# Mutations in a nanobody modelled against a Runella LytTR-type domain

The starting design was a 122-residue nanobody (VHH) whose three CDR loops lay against an HTH LytTR-type domain-containing protein from Runella. All structures and binding outcomes described here were computed, and none was measured experimentally.

Target sequence: MRFLQFDKDKLADVFLFEAERNYTMVYYHNGHRDVYSFPLKRFHEFLLNEPSFVRIHKSYLVNRRYIKAIARDHIQLHNGQFLPVARRREV

Starting design: QVQLQESGGGLVQAGGSLRLSCAASGTISSILIMGWYRQAPGKERELVASILGDSITYYADSVKGRFTISRDNAKNTVYLQMNSLKPEDTAVYYCAVGIEFSGLDEEDYDYWGQGTQVTVSS

Residues are numbered sequentially along each chain, not by an antibody scheme. In CDR1, Leu32 rested on target Val54 and Arg64. In CDR2, Leu52, Ile56 and Tyr58 covered parts of the target stretch from Ile67 to Arg72. In CDR3, Phe101 met target Val54, Ile56 and Val85, Ser102 touched target Arg88, and Leu104 lay along target Ile70 to Arg72. Target Arg72 also met the binder's framework Leu47 and formed a salt bridge with its Asp105.

## p.Ser55Thr/p.Phe101Tyr

This double mutant scored below the starting design and was discarded. Binder Ser55 had made no persistent contact, whereas Phe101 had occupied a hydrophobic patch. A hydroxyl might be unwelcome there, but the mutant could not be placed reliably, and neither mutation was isolated.

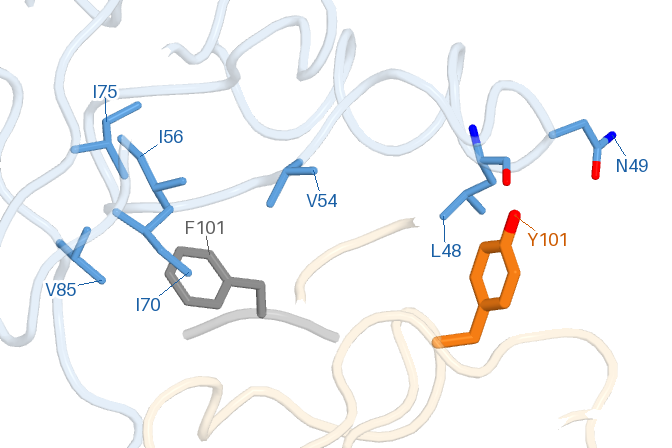
p.Phe101Tyr overlaid on the earlier pose near target Val54, Ile56 and Val85, with the old side chain gray, the new one orange and target residues blue. Throughout, dashed lines are the polar contacts of just the one model drawn; the text follows the consensus of the predictions, so the two can differ.

## p.Ser102Leu

The modelled interface improved with p.Ser102Leu, and this mutant became the working design. Serine had touched target Arg88, whereas leucine lay on target Ile56, plausibly burying more nonpolar surface. Binder Phe101 exchanged target Val54 and Val85 for Arg88 and Val91, and binder Leu52 reached target Ile67.

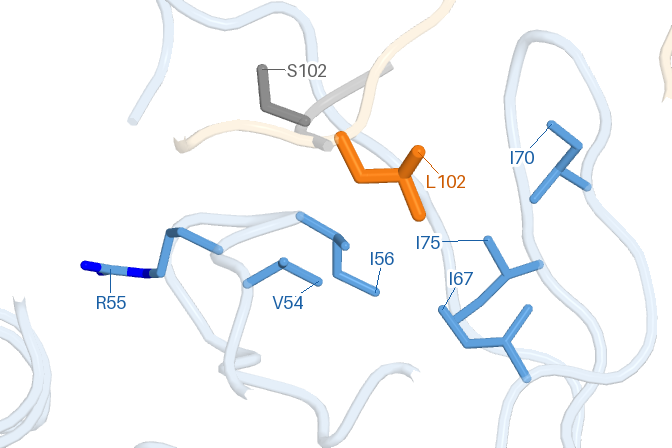
p.Ser102Leu near target Val54 and Ile56, with the old binder overlaid on the new pose.

## p.Leu102Ser/p.Leu104Val

This mutant was predicted to bind far worse, and both leucines were kept. Binder Leu102 had covered target Ile56, and Leu104 target Ala71 and Arg72. No dependable pose emerged, perhaps because shortening both side chains removed too much CDR3 packing.

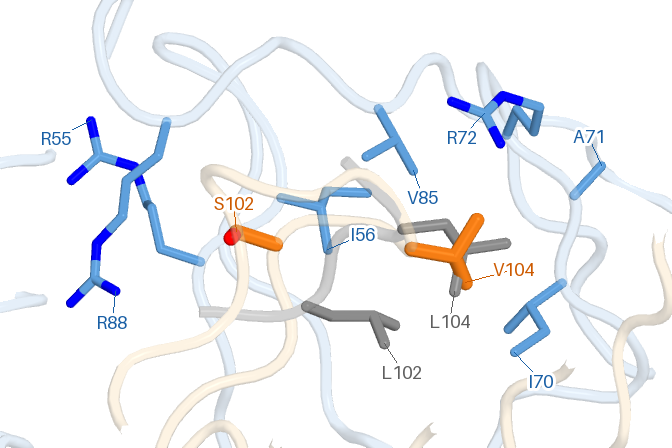
p.Leu102Ser/p.Leu104Val superimposed on the earlier pose, with target Ile56, Ala71 and Arg72.

## p.Phe101Leu/p.Leu104Phe

Swapping these residues proved far inferior by the score, so the working design stood. Binder Phe101 had nestled among target Arg55, Ile56, Arg87, Arg88 and Val91, with Leu104 against target Ala71 and Arg72. The mutant's placement was uncertain, suggesting that shape mattered as well as hydrophobicity.

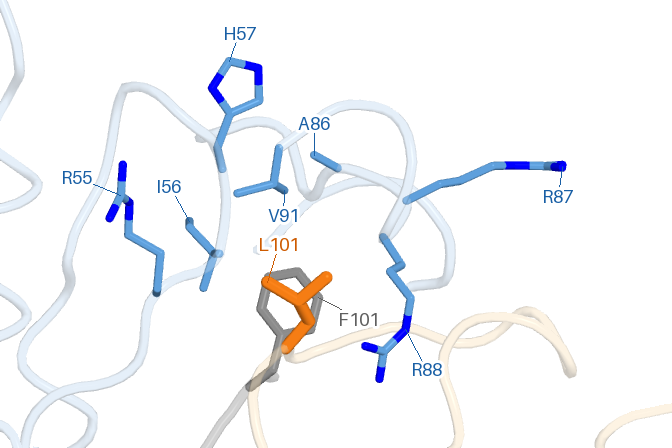
p.Phe101Leu among target Arg55, Ile56, Arg88 and Val91.

## p.Phe101His

The p.Phe101His mutation was predicted to be harmless, but brought no gain and was not adopted. Histidine kept only target Arg88 of phenylalanine's packing partners and added a hydrogen bond to the target Ala86 backbone. Target Arg88 gained polar contacts with binder Glu100 and Glu107 while losing Asp108, and binder Leu52 left target Ile70. Polar gains may have balanced the losses.

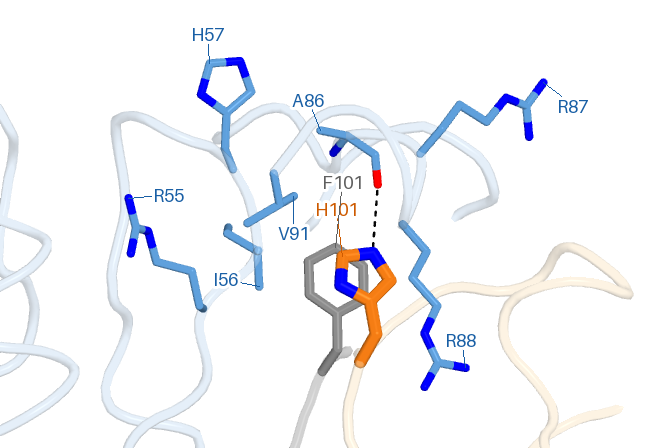
p.Phe101His beside target Ala86 and Arg88.

## p.Leu32Tyr/p.Leu104Met

This pair scored about level with the working design and was not retained. Binder Tyr32 rested on target Pro51 instead of Val54 and Arg64, while Met104 kept target Ala71 and Arg72 and added Ile70. Flexible, nonpolar methionine seemed a reasonable substitute for leucine.

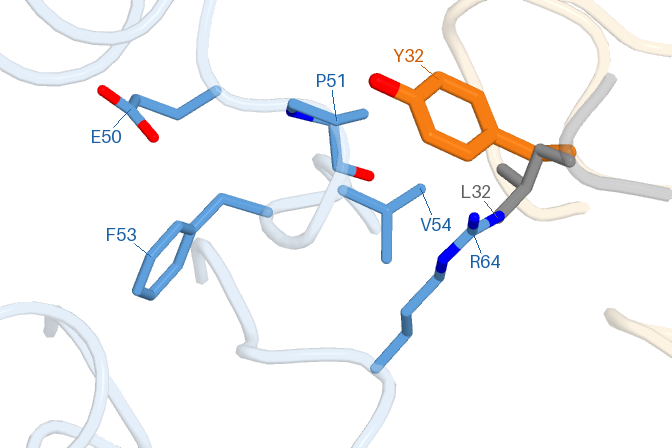
p.Leu32Tyr near target Pro51, Val54 and Arg64.

## p.Leu52Ile

With p.Leu52Ile the modelled interface deteriorated, so leucine stayed. It had contacted target Ile67 and Ile70, whereas the mutant had no trustworthy pose. Isoleucine branches closer to the backbone and may have fitted poorly despite its similar chemistry.

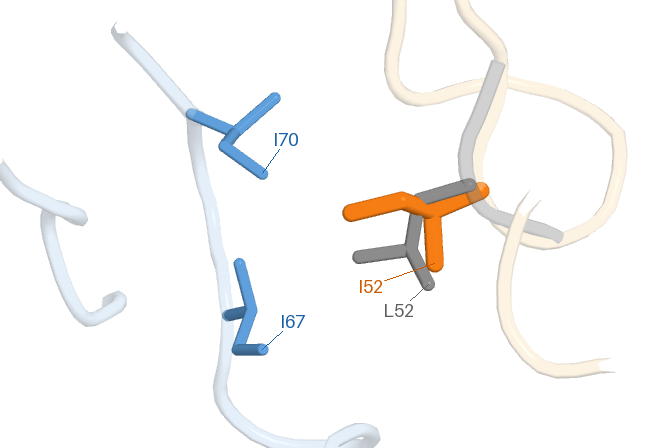
p.Leu52Ile with target Ile67 and Ile70.

## p.Asp54Glu/p.Ile56Val

This mutant was predicted to bind better, and both mutations were carried forward. Binder Val56 retained target Ala69 and Ile70 and traded Ile67 for Lys68. Neither acid at binder position 54 held a lasting contact, but binder Glu100 gained a salt bridge to target Arg88. The contacts did not reveal which mutation helped.

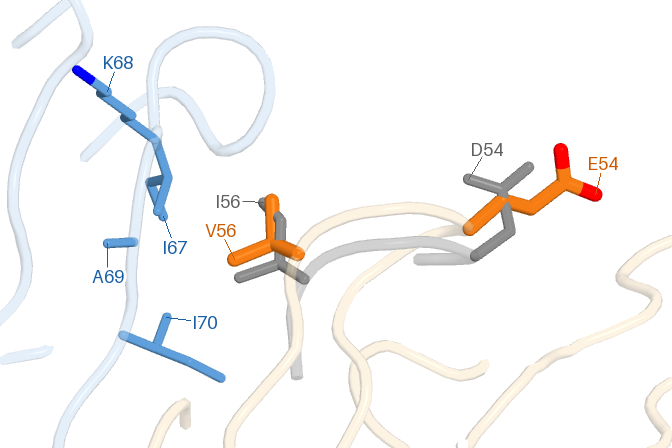
p.Asp54Glu/p.Ile56Val alongside target Ile67 to Ile70.

## p.Leu32Ile/p.Leu102Ile

Together these mutations were predicted to be harmful and were dropped. Both leucines had pressed against target Val54, and Leu102 against target Ile56 too, but the isoleucines only grazed the surface. Binder Asp108 also lost its backbone hydrogen bond with target Arg88. Altered branching may again have spoiled the fit.

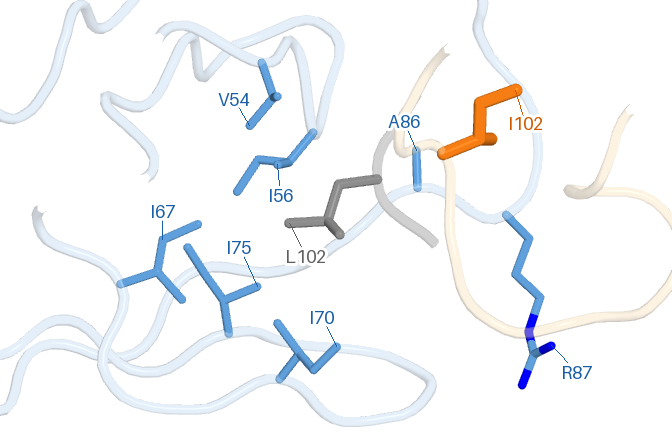
p.Leu102Ile near target Val54, Ile56, Ala86 and Arg87.

## p.Ser30Phe

The p.Ser30Phe mutant scored above the working design and replaced it. Where serine in CDR1 had merely brushed target Pro51, phenylalanine lay against both Pro51 and Arg64. Proline's ring and arginine's long side chain probably offered suitable surfaces for an aromatic group.

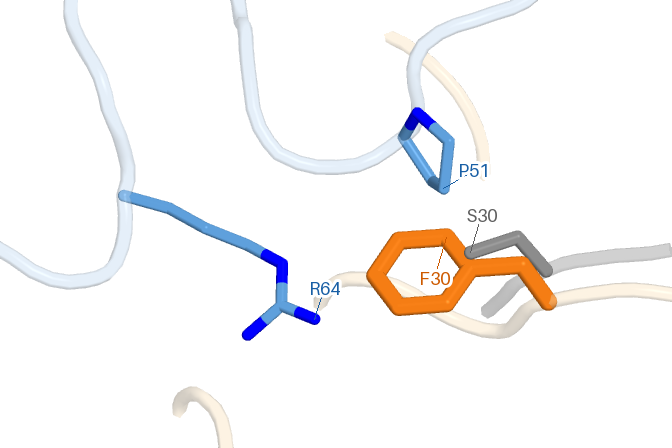
p.Ser30Phe with target Pro51 and Arg64.

## p.Ser29Phe

Predicted binding was essentially unchanged by p.Ser29Phe, which was left out. Serine had no regular partner, and phenylalanine only skimmed target Asn49. This CDR1 position appeared too peripheral to bury a ring.

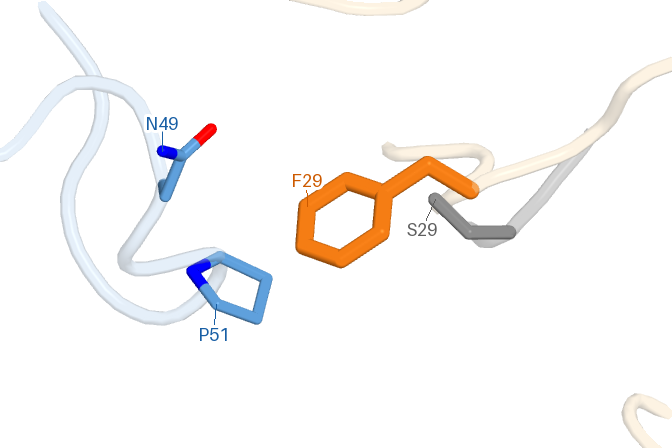
p.Ser29Phe with target Asn49 and Pro51.

## p.Leu32Asp/p.Val56Ile

The modelled interface deteriorated sharply with this pair, and it was rejected. Binder Asp32 exchanged packing on target Val54 for a salt bridge to Arg64, while binder Phe30 lost target Pro51 and Arg64. Binder Ile56 regained target Ile67. Since earlier designs had tolerated that isoleucine, the new charge beside a hydrophobic patch was the likelier, though unproven, cause.

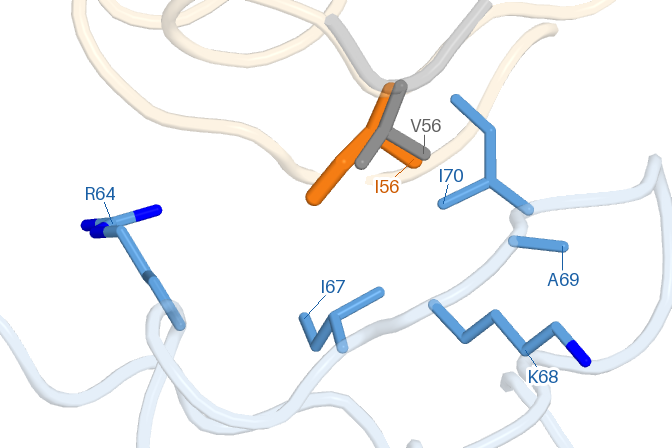
p.Val56Ile near target Ile67, Ala69 and Ile70.

## p.Tyr58Thr/p.Asp108Thr

This mutant scored far below the working design and was set aside. Binder Tyr58 had covered target Ile70 and Ala71, and Asp108 had made a backbone hydrogen bond with target Arg88. No credible pose remained, and either mutation could have been responsible.

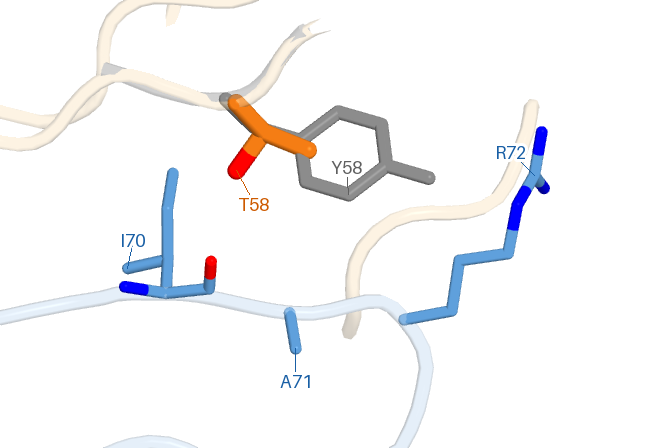
p.Tyr58Thr overlaid on the earlier pose beside target Ile70, Ala71 and Arg72.

## p.Glu100Met/p.Phe101Glu

These CDR3 mutations were predicted to be very harmful together and were not kept. Binder position 100 lost its faint contact with target Arg88. Glu101 scarcely reached that arginine and gave up phenylalanine's packing on target Arg55, Ile56 and Val91. Despite the nearby positive charges, a carboxylate apparently could not replace the ring.

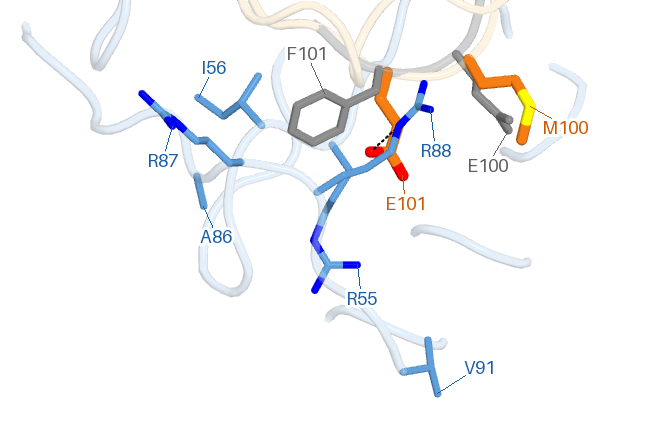
p.Glu100Met/p.Phe101Glu near target Arg55, Ile56, Arg88 and Val91.

## p.Tyr58Thr

On its own, p.Tyr58Thr was far inferior by the score, and tyrosine stayed. The binder again could not be positioned with confidence, so this mutation sufficed without p.Asp108Thr. Threonine was probably too short to cover target Ile70 and Ala71 as tyrosine had.

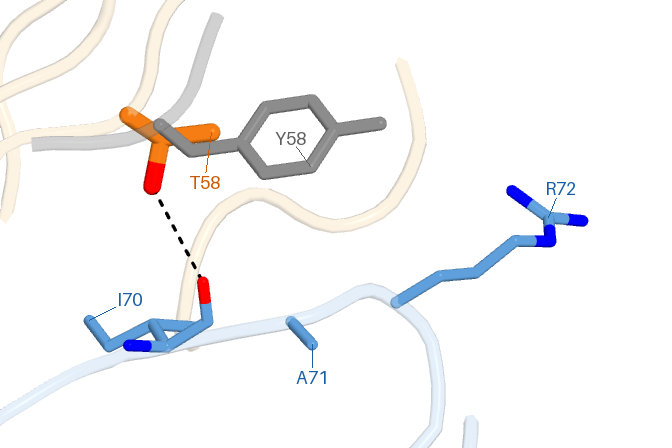
p.Tyr58Thr with target Ile70, Ala71 and Arg72.

## p.Leu102Gln/p.Tyr109Trp

This mutant was predicted to bind much worse and went no further. Binder Leu102 had sat on target Val54 and Ile56, while Tyr109 had hardly met target Arg88. A polar amide on that hydrophobic patch was a plausible cause, but without a reliable pose, tryptophan's bulk could not be excluded.

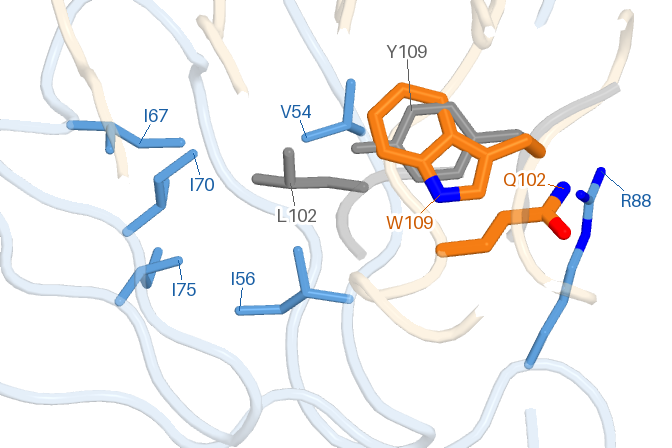
p.Leu102Gln/p.Tyr109Trp superimposed on the earlier pose, with target Val54, Ile56 and Arg88.

## p.Ile33Met/p.Thr57Phe

This pair scored below the working design, which was retained. Both original residues had lightly touched target Ile70; Phe57 did no more, and Met33 lost the contact. Elsewhere, binder Leu47, Phe101 and Asp108 lost interactions with target Arg72, Val91 and Arg88, respectively, suggesting that the binder had shifted.

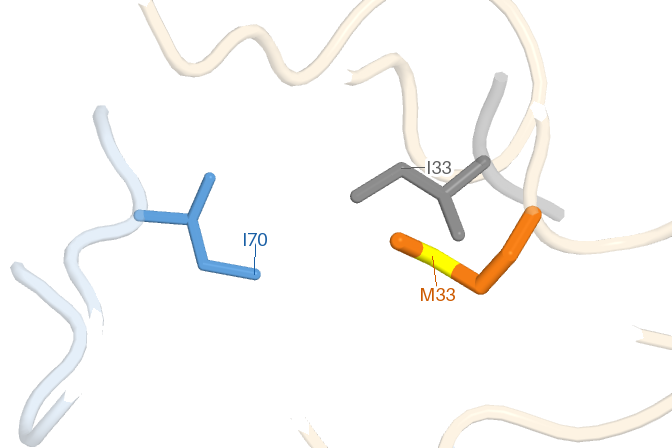
p.Ile33Met near target Ile70.

## p.Phe101Tyr

Alone, p.Phe101Tyr was predicted to be harmful, and phenylalanine remained. Tyrosine kept target Arg88 and Val91 but lost Arg55 and Ile56, and binder Asp108 lost its backbone hydrogen bond. Because polar histidine had been tolerated, the hydroxyl's extra length seemed a better explanation than polarity alone.

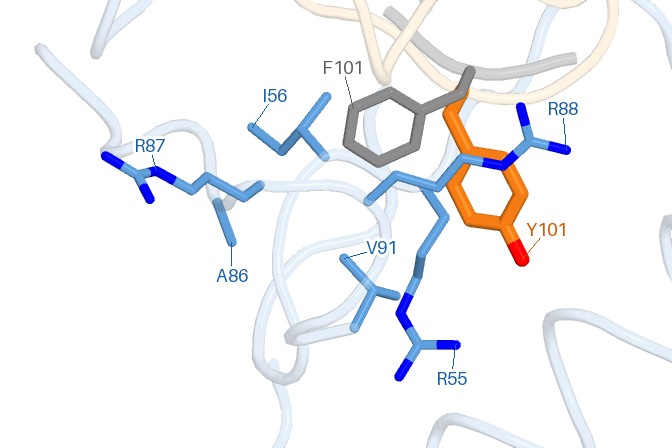
p.Phe101Tyr among target Arg55, Ile56, Arg88 and Val91.

## p.Ile28Thr/p.Leu102Pro

This mutant was superior by the score, and both mutations entered the working design. Binder position 28 had no stable contact before or after, while Pro102 preserved leucine's packing on target Val54 and Ile56. Binder Phe101 gained target Val85, and Leu104 a backbone hydrogen bond with target Arg72. Proline may have favorably constrained CDR3, although its effect was not isolated.

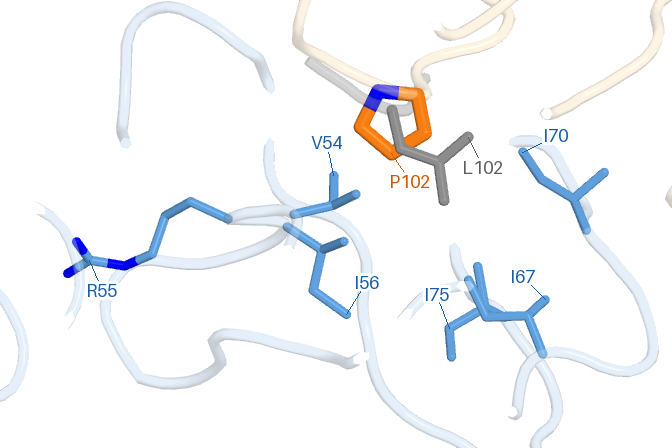
p.Leu102Pro beside target Val54 and Ile56.

## The final design

The best design carried p.Ile28Thr/p.Ser30Phe/p.Asp54Glu/p.Ile56Val/p.Ser102Pro. It was predicted to bind far better than the starting design, with moderate confidence in its modelled interface.

Final design: QVQLQESGGGLVQAGGSLRLSCAASGTTSFILIMGWYRQAPGKERELVASILGESVTYYADSVKGRFTISRDNAKNTVYLQMNSLKPEDTAVYYCAVGIEFPGLDEEDYDYWGQGTQVTVSS

Salt bridges accompanied its hydrophobic contacts: binder Glu54 paired with target Arg64, Asp105 with target Arg72, Glu107 with target Arg87 and Arg89, and Asp110 with target Arg88.

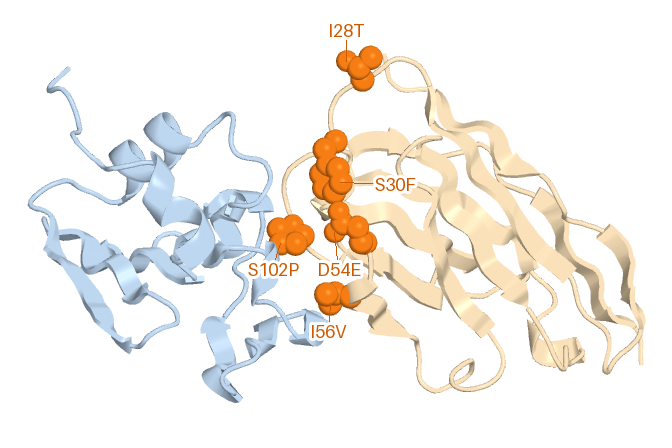
The whole final complex, with the target pale blue, the binder pale orange and side chains that differ from the start as orange spheres.

## What this target wants from a binder

Around target Val54 and Ile56, the predictions favored nonpolar binder side chains: leucine at 32, leucine or proline at 102, and phenylalanine at 101, where histidine was comparable. Along target Ile67 to Arg72, they favored binder Leu52, Val56 (introduced with Glu54), and leucine or methionine at 104. Binder Tyr58 mattered greatly when replaced, although it was not among the final model's main contacts. A ring at binder position 30 helped near target Arg64, and acidic binder residues complemented the surrounding arginines.

The predictions disfavored isoleucine at binder position 52, threonine at 58 and tyrosine at 101. Double mutants that put an acid at 32 or 101, or a polar residue at 102, fared especially poorly. On this arginine-rich surface, charge pairing appeared to supplement closely fitted hydrophobic packing but could not replace it.